# Designing a nanobody against a helix-turn-helix protein

The target is a helix-turn-helix protein from Propionispira. Its site spans helices and neighboring loops, where hydrophobic side chains lie among polar and charged ones.

Target sequence: MLFFIWEGDILDILNTRFKNIREKLHLSQKDLGNELGLSNSGISNIEKGIRSVTDKHIKLLSAVFNVNETWLRTGIGEMFIEPDDSAIEQLAKTYNLDKFDQQLLLTYLELPKSDRAILKKYILNLSAKISAPTSSTD

Starting nanobody (VHH): QVQLQESGGGLVQPGGSLRLSCAASGSSISGNYIGWYRQAPGKQREPVAISLSVDVLLYAEPVKGRFTISRDNAQNKVYLQMNSLKPEDTAVYYCWLMLLKTTESSWGQGTQVTVSS

Modelled complex:
Amino acid sequence: MLFFIWEGDILDILNTRFKNIREKLHLSQKDLGNELGLSNSGISNIEKGIRSVTDKHIKLLSAVFNVNETWLRTGIGEMFIEPDDSAIEQLAKTYNLDKFDQQLLLTYLELPKSDRAILKKYILNLSAKISAPTSSTD
Amino acid sequence: QVQLQESGGGLVQPGGSLRLSCAASGSSISGNYIGWYRQAPGKQREPVAISLSVDVLLYAEPVKGRFTISRDNAQNKVYLQMNSLKPEDTAVYYCWLMLLKTTESSWGQGTQVTVSS
């Protein structure tokens, strides 16, 4: 007992994480049920640990809400994965971008518009200095 | 710090239309969840429409077919087009943003929508 988790305790822990997803999204049990094809009472029974979270439920949470399956099953990692990783991954495949390139793009896009404008001005100023004649004979 | 500013609420007759707008600052809405919740007097706040991405949109059953959510990631805004409004749509409408990295939610101040004949 001290070295093992009961199967019921494992289901309760997983079922607790299932409930936490709904609470983070500020959804009622009815609202989440509509997205998973479950009644209000179906969601309630899962959250109480009476009913198991199935593989189908986990796949739907991942597909619709970007829930990290590993986190839901084990508690390891972040609750959500970033949606639409496919856009950056698609660019990475098309242009052979490595992880550093991908993080550079994401970091730039995450900047506020005003900060991006400042960075653009710096780059344009640098470009003008590099392109200027080294000496004027004109 | 994330800030959300709603606009476009008001008084409208049944069957009328309104368009709500929400401008986000302090974080990008791209890669995050943004949407609309509402709270009628004496009731709990409830979801109305949520944009999980440009293409993945969730609607509460009472508003399906009448309301349309859309987002503009470049301008950092979300919209709610409300058509065929009914008296039961009367509520304070709140803009909502959830950062997926932190699971933290931010809320606007709310905008009143009143549907009355």

All structures and outcomes here are computed predictions, and experiments could disagree. Numbering runs sequentially along each chain, without an antibody scheme.

At the start, the binder's CDR1 and CDR2 loops meet target F65, CDR3 covers target K24, L25 and F80, and framework residues rest against target H26 and L27. Each variant is made from the parent, the best design so far.

## 1. V54I

In the prediction, V54I appears to be about neutral for binding. Neither valine nor the slightly larger isoleucine makes a lasting target contact from this CDR2 position, which may explain the indifference. The starting design remains the parent.

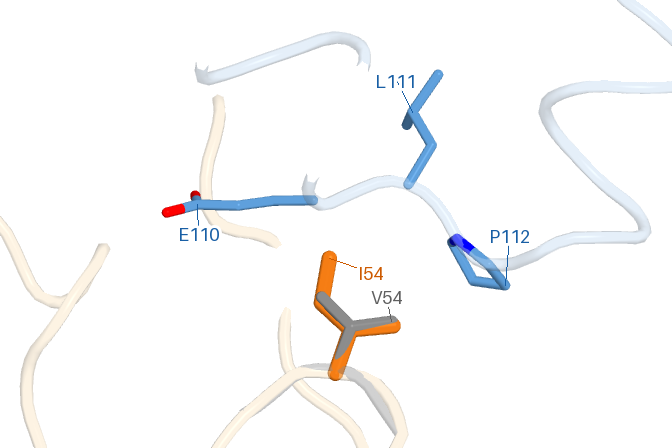
V54I near target E110, L111 and P112, overlaid in the variant's pose, with the old side chain gray, the new one orange and target residues blue. In every panel, a dashed line is a polar contact in that particular model; a bond that most other predictions lack is treated as absent in the text.

## 2. G31K, I50L, W96Y and K101T

For G31K with I50L, W96Y and K101T, the predicted verdict is an impaired binder. In the parent, CDR3's W96 lies against target L25 and H26, while the other three positions only graze the target. Tyrosine may cover that patch less fully, but the variant has no reliable pose to check, and it is dropped.

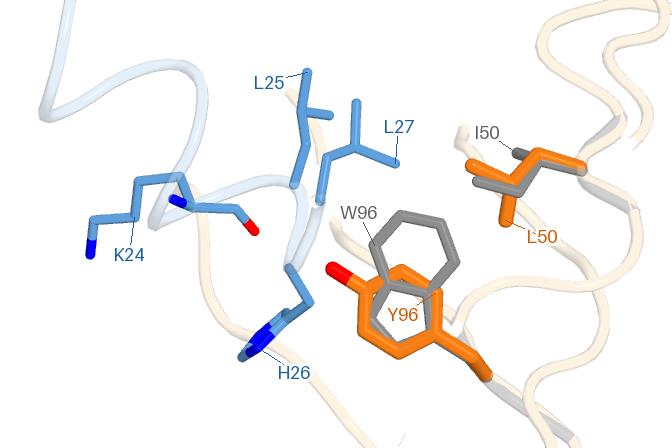
W96Y and I50L on the parent's pose, beside target K24, L25, H26 and L27.

## 3. Y33L, L52I, L100I and S105R

Y33L, L52I, L100I and S105R leave a weaker predicted binder. The parent's Y33 hydrogen-bonds to target N66 and the backbone of target F65, and its S105 bonds to target H26. Binder L52 touches target V64 and F65, and binder L100 touches target F80 and P83.

Leucine cannot supply tyrosine's hydroxyl, and arginine may crowd serine's place. With the new pose uncertain, neither can be singled out. The parent stays.

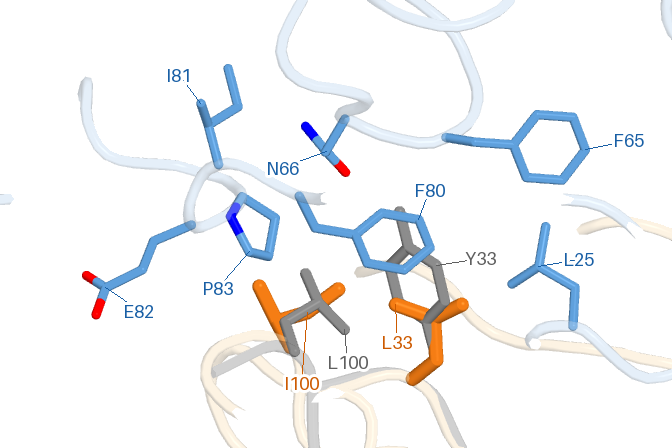
L100I and Y33L on the parent's pose, near target L25, F65, N66, F80 and P83.

## 4. V56T

Versus the parent, V56T is predicted to bind worse and is discarded. It swaps a methyl for a hydroxyl at a CDR2 position with no persistent target contact, yet the variant cannot be placed with confidence. The contacts do not explain this result.

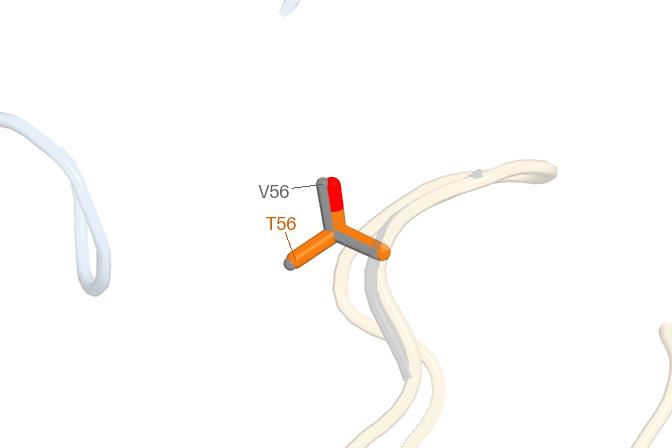
V56T on the parent's pose, with no target residue close enough to draw.

## 5. L52I, L100M, T103W and S105L

As modelled, combining L52I, L100M, T103W and S105L appears to compromise binding. In the parent's CDR3, T103 hydrogen-bonds to target K24 and S105 to target H26. Their hydroxyls give way to bulky hydrophobic groups, while the leucines facing target F65 and F80 are also replaced. Lost bonds or crowding could be responsible, but no dependable pose emerges. Nothing carries forward.

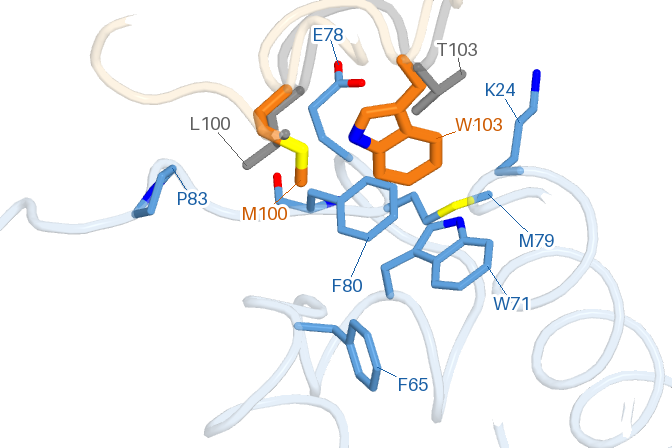
T103W and L100M on the parent's pose, near target K24, M79, F80 and P83.

## 6. T103S

The computed verdict on T103S is impaired binding. Besides its hydrogen bond, binder T103 nestles against target K24, M79 and F80. Serine keeps the hydroxyl but lacks the methyl, suggesting that nonpolar contact matters here, although the variant's placement is uncertain. The parent keeps threonine.

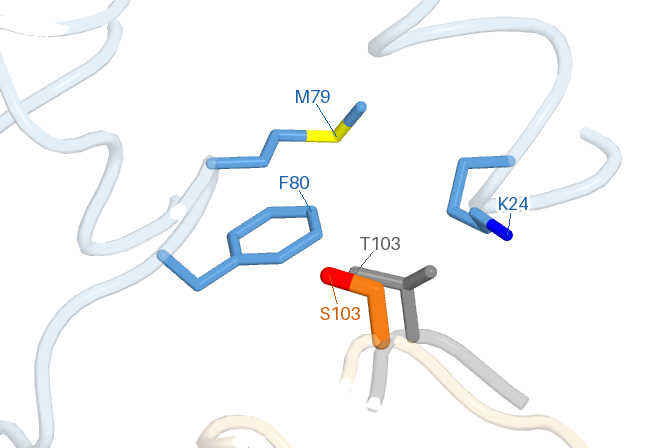
T103S beside target K24, M79 and F80.

## 7. Y33L and L52W

Y33L and L52W make the nanobody a weaker predicted binder. Both original side chains touch target F65. Moving the aromatic bulk from CDR1 to CDR2 removes tyrosine's hydrogen bonding and may crowd target V64 and F65, though the pose is too uncertain to tell. The pair is set aside.

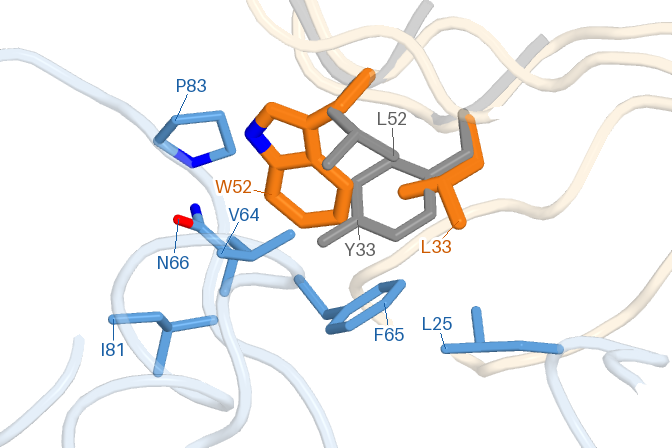
L52W and Y33L near target L25, V64, F65 and N66.

## 8. I50D and W96N

Compared with the parent, I50D with W96N is expected to bind worse. Binder I50 brushes target L27, and binder W96 covers target L25 and H26. Small polar replacements probably suit these leucines poorly, especially aspartate, whose charge is costly to bury. The variant finds no convincing pose, and the parent stands.

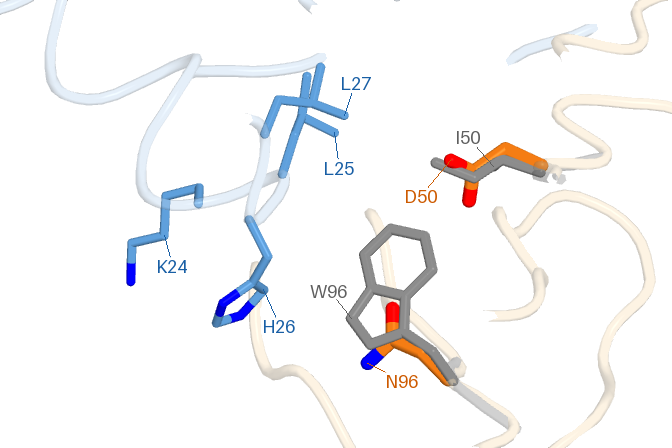
W96N and I50D on the parent's pose, beside target K24, L25, H26 and L27.

## 9. Y33R, L52I, L58I and S105N

Together, Y33R, L52I, L58I and S105N appear to weaken predicted binding. The parent's Y33, L52 and L58 surround target F65, and its S105 bonds to target H26. Adding a charge and shifting the branch points of two side chains could spoil the fit around the phenylalanine, but there is no trustworthy pose to confirm it. None is kept.

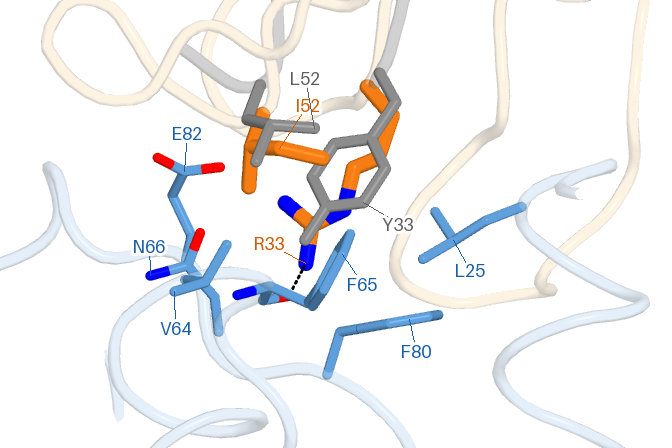
Y33R and L52I near target L25, V64, F65, N66 and F80.

## 10. Y33H, V54I, V56T and T103L

For Y33H with V54I, V56T and T103L, the predicted verdict is an improved binder, and it becomes the parent. The pose shifts. Binder H33 rests against target F80, giving up tyrosine's contacts with target L25, F65 and N66. Binder L103 loses the hydrogen bond to target K24 but still contacts target K24, M79 and F80, consistent with a preference for nonpolar surface there.

Two previously idle CDR2 positions join in: I54 meets target N66 and I81, and T56 hydrogen-bonds to target N66. Binder L52 trades target V64 for N66, while binder L58 leaves target E35.

Alone, V54I is predicted to be about neutral and V56T harmful, so their value probably depends on the shifted pose. No single substitution can take the credit.

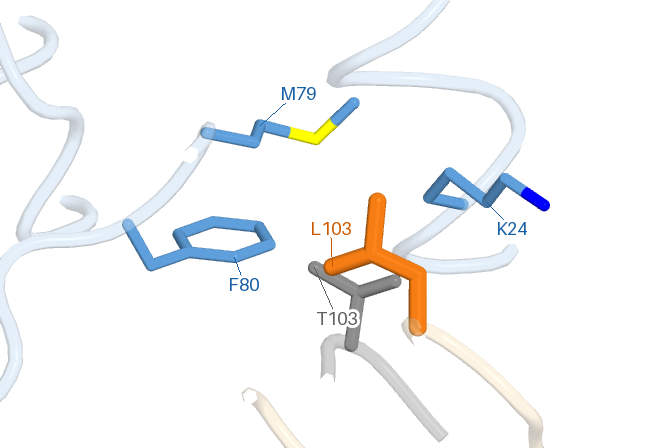
T103L beside target K24, M79 and F80.

## 11. M98I and L103W

M98I and L103W leave a far weaker predicted binder. The parent's M98 and L103 share the surface of target K24 and F80. A stiffer, branched isoleucine and a broad tryptophan may fit this shared space badly, though the complex cannot be modelled reliably. Both are dropped.

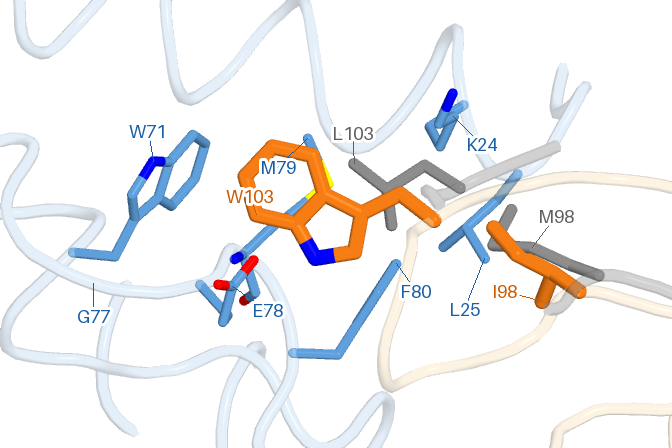
L103W and M98I near target K24, L25, W71, M79 and F80.

## 12. Y59D

Versus the parent, Y59D is predicted to bind worse and is not retained. This CDR2 position only skims target E35 before and after, while binder S53 gains contact with target P83. Repulsion between the acids is conceivable, but the contacts offer no clear explanation.

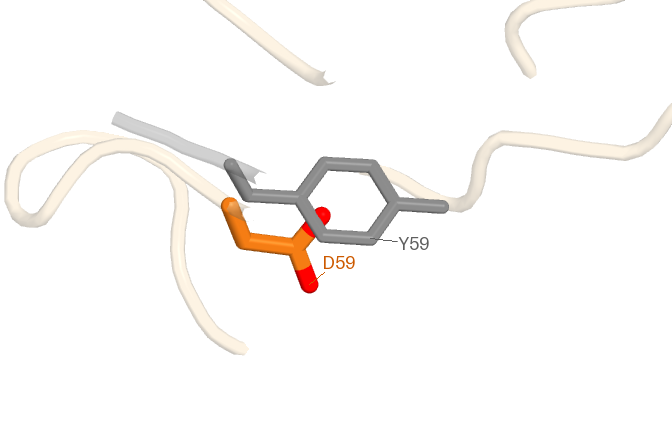
Y59D, with no target residue near enough to show.

## 13. I50M and Y59D

In the prediction, I50M with Y59D appears to compromise binding. Binder M50 now reaches target L27, and binder L58 regains target E35, which binder D59 still hardly meets. The added contacts do not rescue a design carrying Y59D, and methionine's own effect remains unknown. The parent is unchanged.

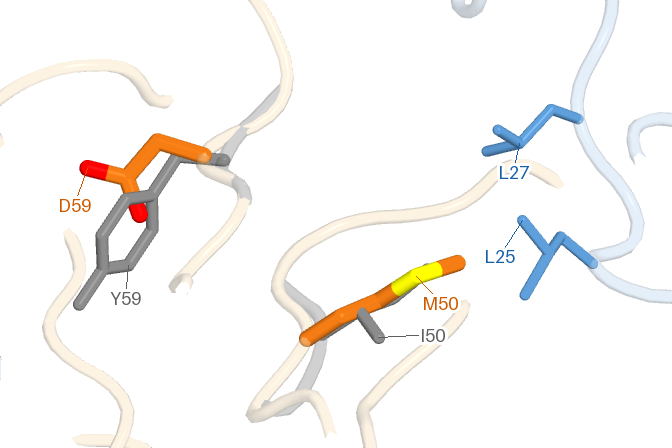
I50M and Y59D overlaid in the variant's pose, with target L25 and L27.

## 14. L100S and K101R

The computed verdict on L100S with K101R is an impaired binder. In CDR3, position 100 gives up target F80 for a hydrogen bond to target E82, and R101 reaches target L106 and E110. Elsewhere, binder P47 loses target D31 and binder W96 loses target L25. The new contacts probably fail to repay the lost packing, and the pair is discarded.

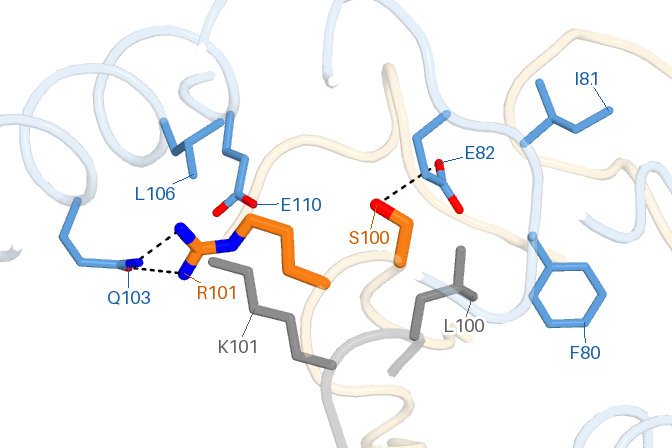
L100S and K101R near target F80, E82, L106 and E110.

## 15. T56L and L100K

T56L and L100K leave a weaker binder in the model. Binder L56 touches target V64 and N66 but cannot make threonine's hydrogen bond. Binder K100 bonds to the backbone of target I81 instead of covering target F80. Either trade could be costly, and neither carries forward.

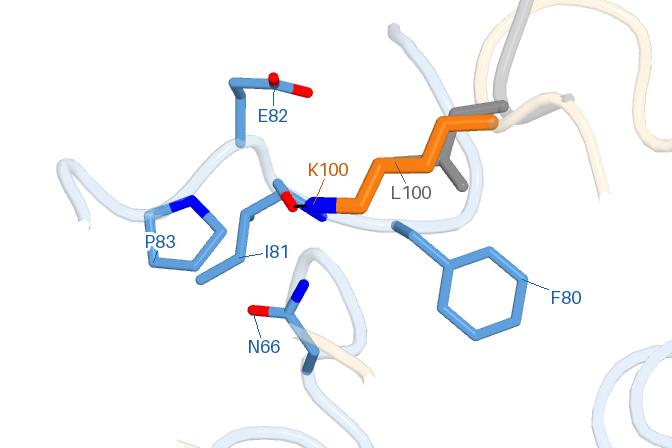
L100K overlaid in the variant's pose, near target N66, F80, I81, E82 and P83.

## 16. T56S and L58W

Against the parent, T56S with L58W is predicted to bind better and takes its place. Binder S56 preserves the hydrogen bond to target N66. Where binder L58 touches target V64 and F65, tryptophan spreads across target L27, D31, E35 and F65 and hydrogen-bonds to that glutamate.

In the framework, K64 gains a salt bridge to target E35, while E61 meets target N34 and comes close to the like charge of target E35. The broad ring plausibly helps, although its effect is not separated from serine's.

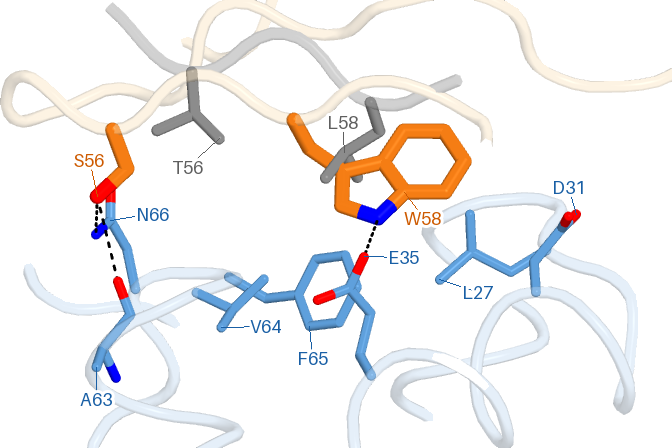
L58W and T56S near target L27, D31, E35, F65 and N66.

## 17. W58Y

As modelled, W58Y appears to boost binding, and it is carried forward. Binder Y58 retains contact with target L27, E35 and F65, but loses target D31 and the hydrogen bond to target E35. Those losses do not explain the gain. Perhaps the smaller ring sits more comfortably against the hydrophobic patch.

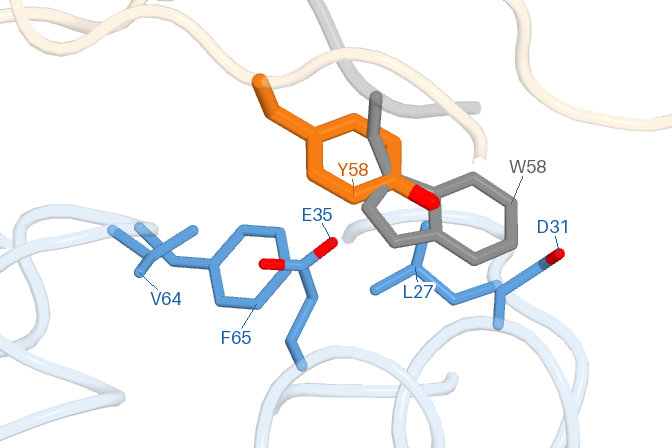
W58Y beside target L27, D31, E35, V64 and F65.

## 18. S28R, G31S, Y58R and L103F

For S28R with G31S, Y58R and L103F, the predicted verdict is a severely impaired binder. The parent's CDR1 residues S28 and G31 have little or no target contact, so suspicion falls on the others. Arginine removes the ring facing target L27 and F65, and phenylalanine may be too wide beside target K24, M79 and F80. Without a credible pose the cause stays open, and the parent stands.

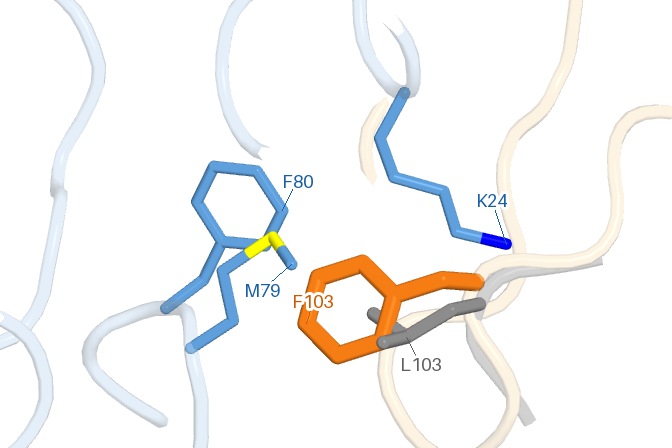
L103F on the parent's pose, beside target K24, M79 and F80.

## What this target wants from a binder

The best design is variant 17, carrying Y33H, V54I, V56S, L58Y and T103L. It is predicted to bind far better than the start, with a confidently modelled interface.

Final sequence: QVQLQESGGGLVQPGGSLRLSCAASGSSISGNHIGWYRQAPGKQREPVAISLSIDSLYYAEPVKGRFTISRDNAQNKVYLQMNSLKPEDTAVYYCWLMLLKTLESSWGQGTQVTVSS

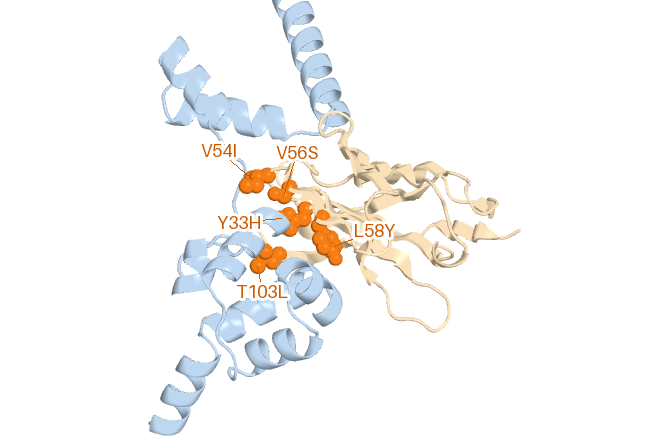
The final complex, with the target pale blue, the binder pale orange and side chains that differ from the start as orange spheres.

Around target F80, the predictions favor medium-sized hydrophobic side chains: binder M98, L100 and L103, joined by H33. At binder position 58, they favor an aromatic ring against target L27, E35 and F65, with tyrosine ahead of tryptophan.

Target N66 appears to want hydrogen-bond partners, supplied by a small hydroxyl residue at binder position 56 and the backbone of binder S53 and I54. The side chains of binder L52 and I54 add nonpolar contact alongside. Target H26 stays surrounded by binder Y37, W96 and W107, with a hydrogen bond from binder S105.

The predictions argue against serine at binder position 103 and aspartate at 59. More tentatively, since these occur only in combinations, they disfavor aromatics at 103, polar residues at 100, and replacing binder W96 or S105. Overall, they favor keeping the hydrophobic patches covered and target N66 hydrogen-bonded over simply adding contacts.